The target is a cupin domain-containing protein from Betaproteobacteria.

Target sequence: MGGPDYSPVFGGCVEGDRMMVAVMRAPAGKFADLHSHPNEQWIYILEGRLEFHIEDQVQILGPGAVIYIPAEKLHKAGALPDSDCVFFTCKDAASGLHGTKHPE

Starting antibody Fv (H: marks the heavy chain and L: the light, each numbered sequentially; unprefixed residues are the target's): VH: EVQLQQSGAELARPGASVKLSCKASGYTSTNHFMQWVKQRPGQGLEWIGAIKAFDGETRYIQNFKGKATLTADKSSSTAYMQLSSLASEDSAVYYCARFPVYDGNQLRSYWGQGTSVTVSS VL: DIVMTQSPASLSMAIGEKVTIRCITSTDLYKILNWYQQKPGEPPKLLISEASNLQPGVPSRFSSSGYGTDFVFTIENMLSEDVADYYCLQFYHAPATFGGGTKLEIK

Modelled complex:
């Protein structure tokens, strides 16, 4: 399953009645564009490191980190160049799968 | 324990090619790049490029495009670097390495023992 | 390409003195800068990852600090076994780049 045009992230997604979950791969050194979506989103990093930007903050997070993205909050992320980042993520199913790219 | 074992020393004539190998043993991930680094006698470290075994993606510094060709054999956990059109400035020790990546909950780095390449007329 | 300006290029220190090595980068690396030690005939050995994380087995007299573009590596109470070449490395952006190195010798 591929990601939207603002993100190079890809992976498998499973949708339940109210929630969707996925194990996603962010290719090393590739960044998603700044975007938002109506879903709250949780991310749990399994492998590699993710550089995460939200609310003018930058964090570089590795395996075991839990990331919370509030509904409608602008964010972008990418894997550091040394390895792909593999992460688990979940969102609510009612708000759809993809977000809205922000014209930087 | 992760170990990187490199092939033995090479003696070559100008204009020839050599192919160096780097075999990983122990836990390694195909998601991590294998790096290649050059060091001339008495000089510093110079990055050549890297290859990711998962999909074969390669990266090269401009100076080594056309000089170095990186390949990997996922089934044998072995990365290769071919150096072509050898000249005296290619005489160096060549390392394969993992730059710091998570191995478990710690950042670790692994380096091969180095392969000496000597180009002489 | 990110330029790594490492200073000094060489340094002679007496046993017990404090060693200071700097690495100035052309681009904000946040904390993603690593320090390596290399002894003759050996491959480089990682001492400190991500600006401040001491690797297992590395003595506590080694430390580093920095964020952004200015990074400092320190050896408190230099010992004879610390004679080596030292390098900073970034791979926050491709291509990876090393500092020019610092040759540390006993005075």
């Amino acid at each position: 399953m591929g990601g939207p045009d603002y993100s190079p992230v890809f992976g498998g997604c499973v949708e339940g009645d109210r929630m969707m979950v996925a194990v996603m791969r962010a290719p090393a050194g590739k960044f998603a564009d700044l975007h938002s979506h109506p879903n709250e989103q949780w991310i749990y990093i399994l492998e590699g490191r993710l550089e995460f930007h939200i609310e003018d903050q930058v964090q570089i997070l590795g395996p075991g980190a839990v990331i919370y993205i509030p509904a409608e909050k602008l964010h972008k992320a990418g894997a550091l160049p040394d390895s792909d980042c593999v992460f688990f993520t979940c969102k609510d199913a009612a708000s759809g799968l993809h977000g809205t790219k922000h014209p930087e | 324990e992760v170990q990187l074992q490199q092939s033995g020393a090479e003696l070559a004539r100008p204009g020839a090619s050599v192919k160096l190998s780097c075999k990983a043993s122990g836990y390694t991930s195909t998601n991590h790049f294998m790096q290649w680094v050059k060091q001339r006698p008495g000089q510093g470290l110079e990055w050549i490029g890297a290859i990711k075994a998962f999909d074969g993606e390669t990266r090269y510094i401009q100076n080594f495009k056309g000089k170095a060709t990186l390949t990997a054999d996922k089934s044998s956990s072995t990365a290769y670097m071919q150096l072509s059109s050898l000249a005296s400035e290619d005489s160096a020790v060549y390392y394969c390495a993992r730059f710091p990546v998570y191995d478990g909950n710690q950042l670790r780095s692994y380096w091969g023992q180095g392969t000496s390449v000597t180009v002489s007329s | 390409d990110i330029v790594m300006t490492q200073s000094p290029a060489s340094l002679s220190m007496a046993i017990g003195e404090k060693v200071t090595i700097r690495c100035i980068t052309s681009t904000d690396l946040y904390k993603i800068l690593n320090w390596y030690q290399q002894k003759p005939g050996e491959p480089p050995k990682l001492l400190i990852s991500e600006a401040s994380n001491l690797q297992p087995g590395v003595p506590s007299r080694f430390s580093s600090s920095g964020y952004g573009t200015d990074f400092v590596f320190t050896i408190e109470n230099m010992l004879s076994e610390d004679v080596a070449d030292y390098y900073c490395l970034q791979f926050y952006h491709a291509p990876a780049t090393f500092g020019g190195g610092t040759k540390l010798e006993i005075k």

All structures and binding effects here are computed rather than measured.

Problem: H:V101 in CDR-H3 rests against target D82. Would H:V101K likely compromise the binder's hold?

Solution: Yes, the hold is predicted to weaken, and the starting design remains the incumbent. The mutant cannot be placed reliably on the target. Lysine would complement the charge of D82, but it may be too long for this spot.

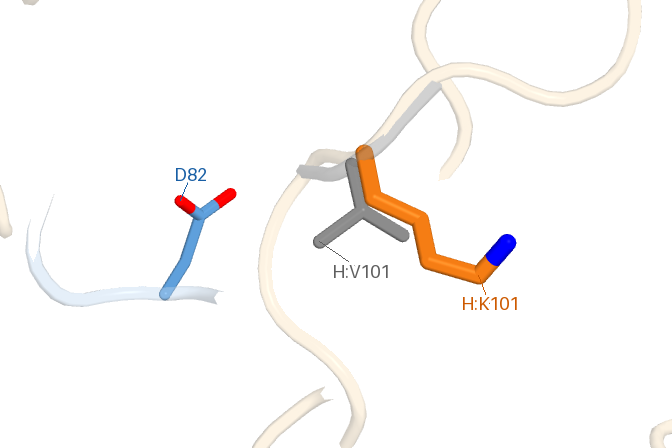
H:V101K beside target D82, with the old side chain gray, the new one orange and target residues blue. Dashes in these pictures mark polar contacts in a single prediction; the text follows the consensus of the predictions, so the two can differ.

Problem: L:I32 in CDR-L1 touches target I60 and L80. Would dropping L:I32V from the panel mean missing a better binder?

Solution: Yes, it is predicted to bind better and becomes the incumbent. Valine retains L80 and gives up I60, while neighboring L:K31 now lies against I60 and hydrogen-bonds to its backbone. Removing a carbon may let the loop settle closer.

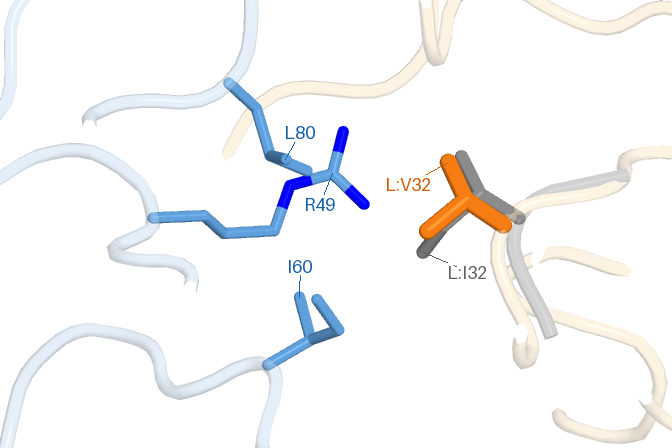
L:I32V with target R49, I60 and L80.

Problem: H:H32 in CDR-H1 sits against target S83. Does H:H32W improve binding?

Solution: No, predicted binding stays about the same, and histidine stays. Tryptophan only grazes D82 and S83. The backbone hydrogen bond from H:F33 to D82 disappears, as does the packing of H:K52 against D84 and H:F54 against R25. The contacts do not explain why these losses cost so little.

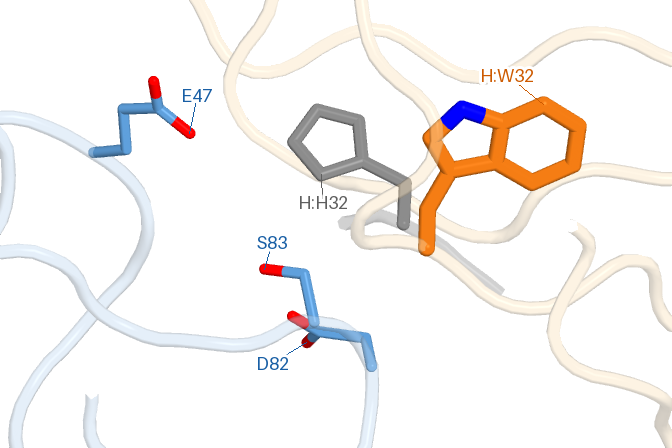
H:H32W with target E47, D82 and S83.

Problem: L:Y92 in CDR-L3 leans on target E51 and hydrogen-bonds to it. Is L:Y92F worth synthesizing for tighter binding?

Solution: Probably not; modelled binding looks unchanged, so tyrosine stays. Phenylalanine loses the hydrogen bond but touches both E51 and L80. Either the hydroxyl contributes little or the added nonpolar contact makes up for it.

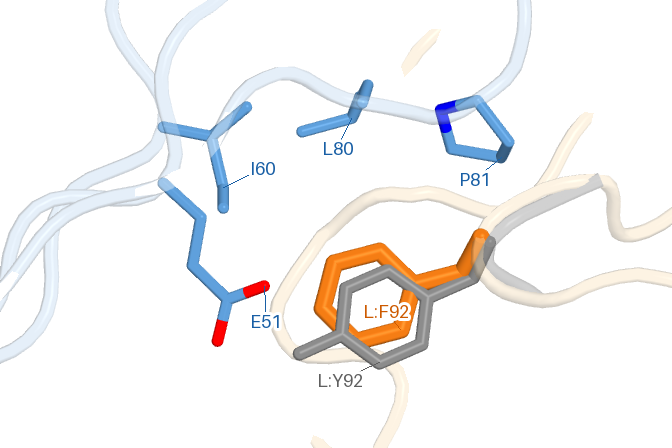
L:Y92F with target E51, I60, L80 and P81.

Problem: H:L107 in CDR-H3 lies against target R49. Might H:L107I be expected to bind more poorly?

Solution: Yes, poorer binding is expected, and leucine is retained. Isoleucine hardly reaches R49, although H:F33 gains contact with D82. Branching nearer the backbone probably leaves it the wrong shape to support the arginine side chain.

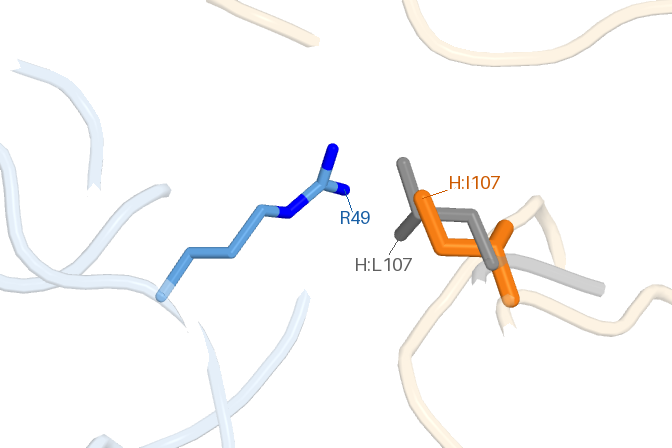
H:L107I beside target R49.

Problem: L:F91 in CDR-L3 covers target P81 and D82. Before L:F91S goes on the order sheet, does it hurt binding?

Solution: No, it is predicted to help, and this mutant takes over as incumbent. Serine hydrogen-bonds to D82, as does H:Q35, while H:F33 now touches D82 and H:R59 touches P81. Replacing the ring with a small hydroxyl-bearing side chain likely gives the aspartate both room and polar partners.

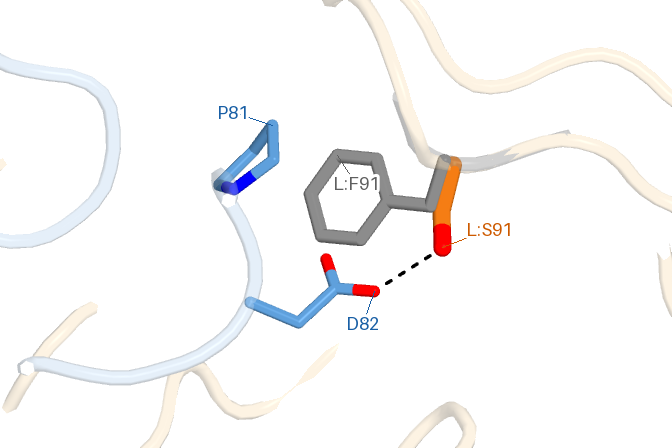
L:F91S with target P81 and D82.

Problem: L:Y30 in CDR-L1 contacts target V58. Would L:Y30E likely loosen the binder's grip?

Solution: Unlikely; the computed grip is much the same, and the incumbent stands. Glutamate shifts to I60, which loses its contacts with L:K31 and L:V32. Meanwhile the H:N31 backbone hydrogen-bonds to S83, H:H32 hydrogen-bonds to E47, and H:F99 meets D82. These heavy-chain gains may offset the light-chain losses.

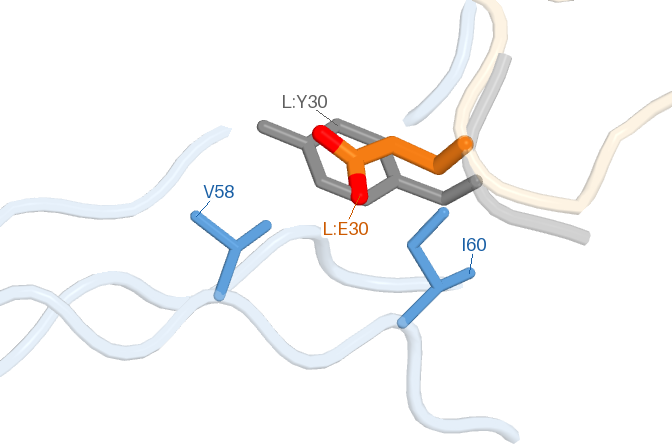
L:Y30E with target V58 and I60.

Problem: L:S91 hydrogen-bonds to target D82. Would leaving out L:S91D mean overlooking a better binder?

Solution: No, it is predicted to bind about as well, so serine stays. Aspartate forms a salt bridge with R49 but also presses against the like-charged D82, and L:Y92 loses touch with L80. Attraction and repulsion plausibly cancel.

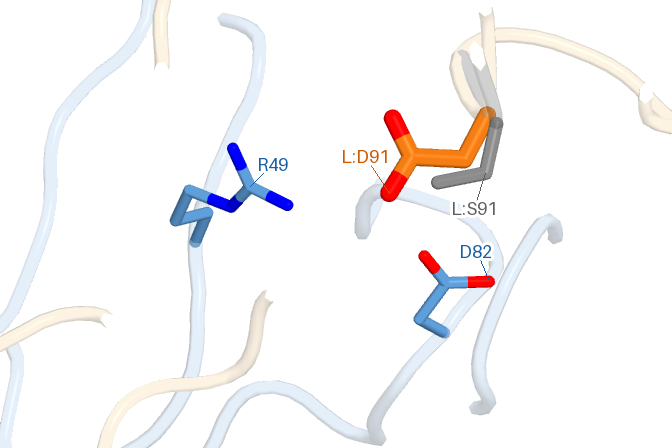
L:S91D with target R49 and D82.

Problem: H:V101 still rests against target D82. Does H:V101T make the binder bind better?

Solution: No, modelled binding is about level, and valine is retained. Threonine touches D82 and S83 without adding a hydrogen bond. It has nearly the shape of valine, so, taken with the lysine result, this suggests that compactness matters more here than polarity.

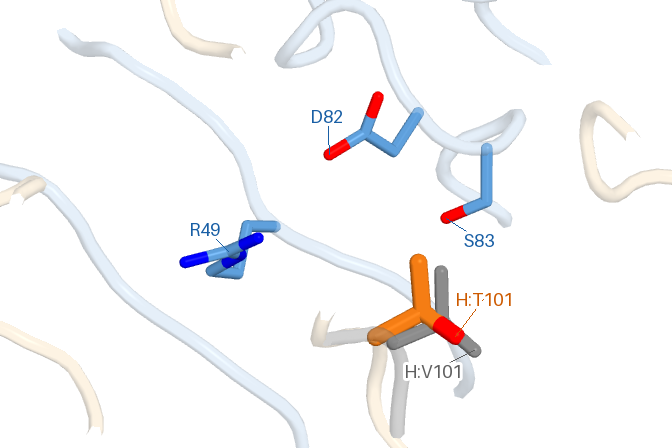
H:V101T with target R49, D82 and S83.

Problem: In CDR-H1, H:Y27 has no lasting target contact, while H:N31 shares a backbone hydrogen bond with D84. H:R59 in CDR-H2 hydrogen-bonds to the backbones of A28 and P81 and lies against P81, and L:Y30 touches V58. Is H:Y27N/H:N31Q/H:R59Y/L:Y30L worth making for tighter binding?

Solution: No, it is predicted to bind worse and is set aside. H:N27 makes no steady contact either, H:Q31 only brushes R25, S83 and D84, and H:Y59 falls away from the target. L:L30 touches V58 and I60, but H:F33 loses A28 and D82, including its backbone hydrogen bond. Losing hydrogen bonds to the target backbone is a plausible cause, though no single mutation can be blamed.

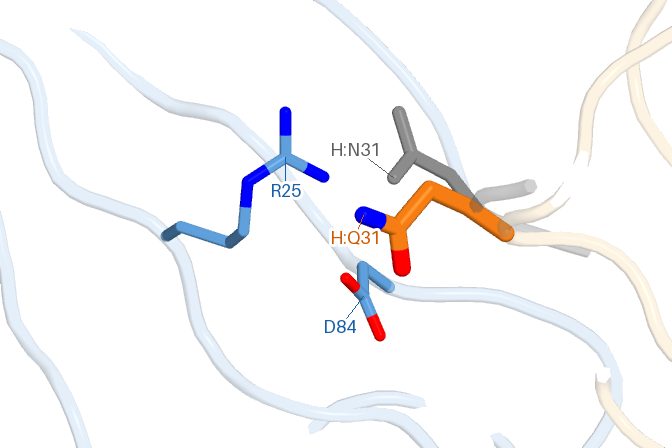
H:N31Q with target R25 and D84.

Problem: H:N31 and H:F33 in CDR-H1 pair backbone to backbone with target D84 and D82 respectively, and H:F33 also touches A28 and D82. H:Y102 in CDR-H3 spans R49, G62 and P63, while L:V32 meets I60 and L80. Might H:N31E/H:F33T/H:Y102S/L:V32N be expected to bind more poorly?

Solution: Yes, far poorer binding is expected, and the incumbent is unchanged. No trustworthy bound arrangement emerges. The mutations put a negative charge near acidic residues, remove aromatic rings and set an amide against a hydrophobic patch. Any of these could contribute, and their effects cannot be separated.

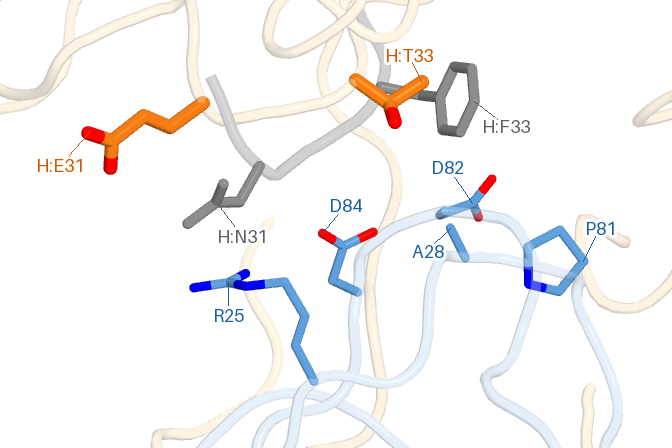
H:N31E and H:F33T, overlaid on the incumbent's bound position, with target R25, A28, P81, D82 and D84.

Problem: L:Y92 hydrogen-bonds to target E51 and lies against E51 and L80. Before L:Y92R is ordered, does it harm binding?

Solution: No, the prediction improves, making this the new incumbent. Arginine forms a salt bridge with E51, and L:Y30 gains contact with the same glutamate. A charged partner apparently offers E51 more than the tyrosine hydroxyl, which could be removed with little effect.

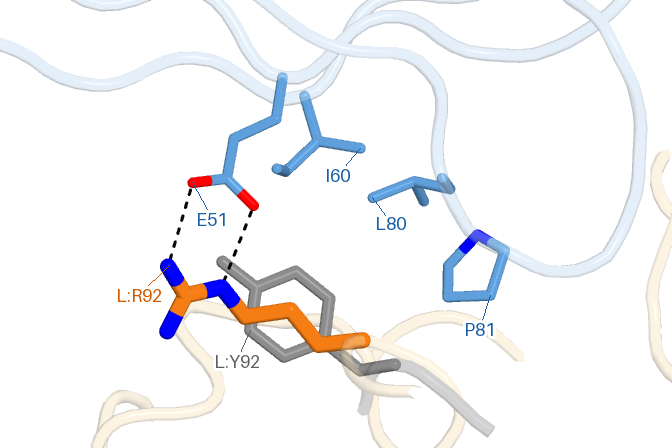
L:Y92R with target E51, I60, L80 and P81.

Problem: H:F33 touches target A28 and D82 and shares a backbone hydrogen bond with D82. H:F54 in CDR-H2 rests against R25, L:L29 in CDR-L1 has no steady target contact, and L:A94 in CDR-L3 just skims P81. Would H:F33L/H:F54L/L:L29I/L:A94V likely compromise the hold?

Solution: Unlikely; the hold is predicted to tighten, and all four mutations join the incumbent. H:L33 gives up A28 but keeps both interactions with D82, H:L54 still meets R25, and L:I29 stays clear of the target. L:V94 now nestles against P81, and L:R92 adds packing with F31 and E51. H:N31 loses its hydrogen bond to R25 and its packing against E47, and L:V32 lets go of I60. A closer fit around CDR-L3 may explain the gain, but no mutation can be credited alone.

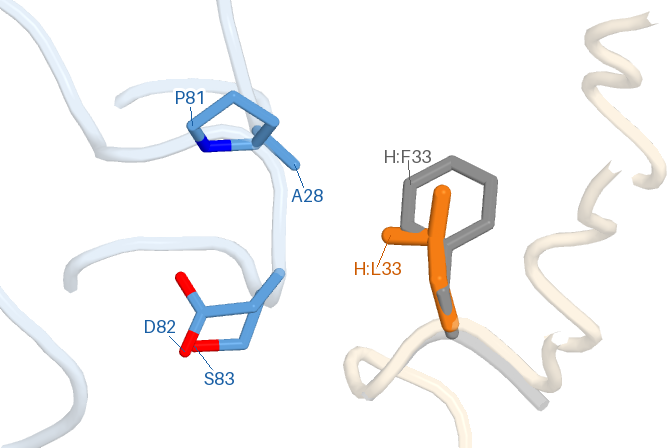
H:F33L with target A28, P81, D82 and S83.

Problem: H:G104 in CDR-H3 makes no lasting contact with the target. Would skipping H:G104Y mean missing a better binder?

Solution: No, predicted binding falls sharply, so glycine stays. The mutant has no dependable placement on the target, leaving no contacts to explain the drop. Glycine may permit a loop shape that tyrosine cannot adopt, or there may be no room for a ring.

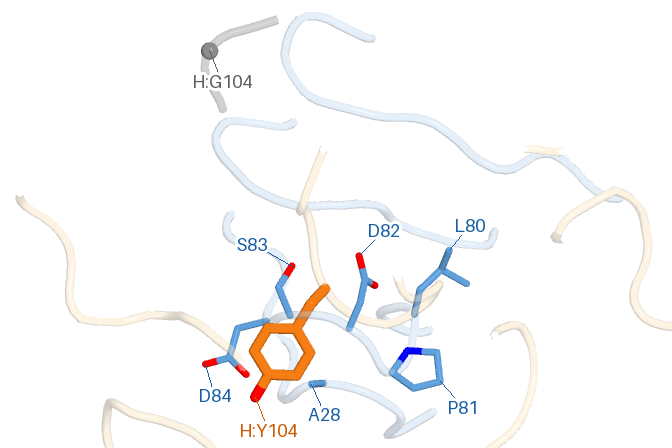
H:G104Y, overlaid on the incumbent's bound position, with target A28, L80, P81, D82, S83 and D84.

Problem: L:R92 forms a salt bridge with target E51 and lies against E51 and F31. Does L:R92S improve binding?

Solution: No, it is predicted to bind worse, and arginine is kept. Serine merely grazes P81. A new salt bridge from H:E57 to K30 and renewed I60 contacts from L:Y30 and L:V32 do not compensate. Tyrosine, phenylalanine and arginine all reach E51, whereas serine is probably too short.

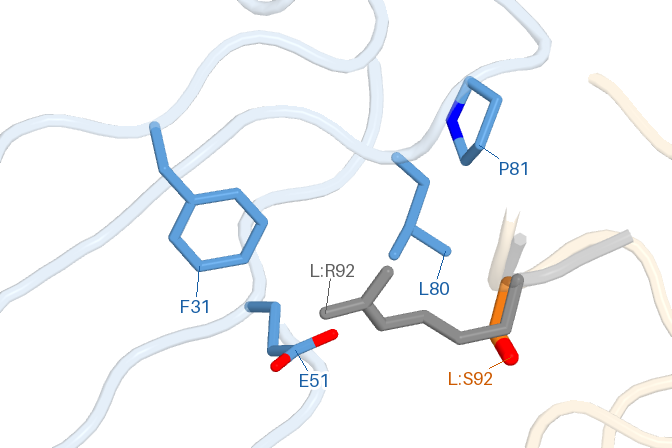
L:R92S with target F31, E51, L80 and P81.

The best design overall carries H:F33L/H:F54L/L:L29I/L:I32V/L:F91S/L:Y92R/L:A94V. It has a confidently modelled interface and is predicted to bind far better than the starting design.

Final sequence: VH: EVQLQQSGAELARPGASVKLSCKASGYTSTNHLMQWVKQRPGQGLEWIGAIKALDGETRYIQNFKGKATLTADKSSSTAYMQLSSLASEDSAVYYCARFPVYDGNQLRSYWGQGTSVTVSS VL: DIVMTQSPASLSMAIGEKVTIRCITSTDIYKVLNWYQQKPGEPPKLLISEASNLQPGVPSRFSSSGYGTDFVFTIENMLSEDVADYYCLQSRHVPATFGGGTKLEIK

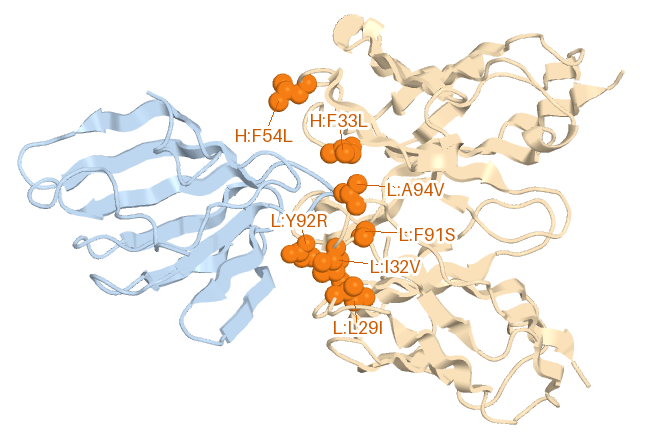
The whole final complex, with the target pale blue, the binder pale orange and side chains that differ from the start as orange spheres.

The predictions favor a binder that grips the target's P81–D84 loop through backbone hydrogen bonds from H:N31 and H:L33, supported by H:R59 reaching the backbones of A28 and P81. Compact residues suit this loop's surroundings: valine or threonine at H:101, serine at L:91 and, less certainly, valine at L:94. The serine's hydrogen bond to D82 is not steady in the final model, so the room it leaves may matter as much.

Around that loop, the predictions favor complementary charges, with long, positive L:R92 at E51, H:K52 at D84 and L:E50 at R49. R49 is also held by H:L107, H:Y102 and the H:P100 backbone. Valine at L:32 suits L80 and appears to let L:K31 reach I60.

The predictions argue against lysine at H:101, isoleucine at H:107, tyrosine in place of H:G104, serine at L:92, and combinations that replace H:N31 together with other contact residues.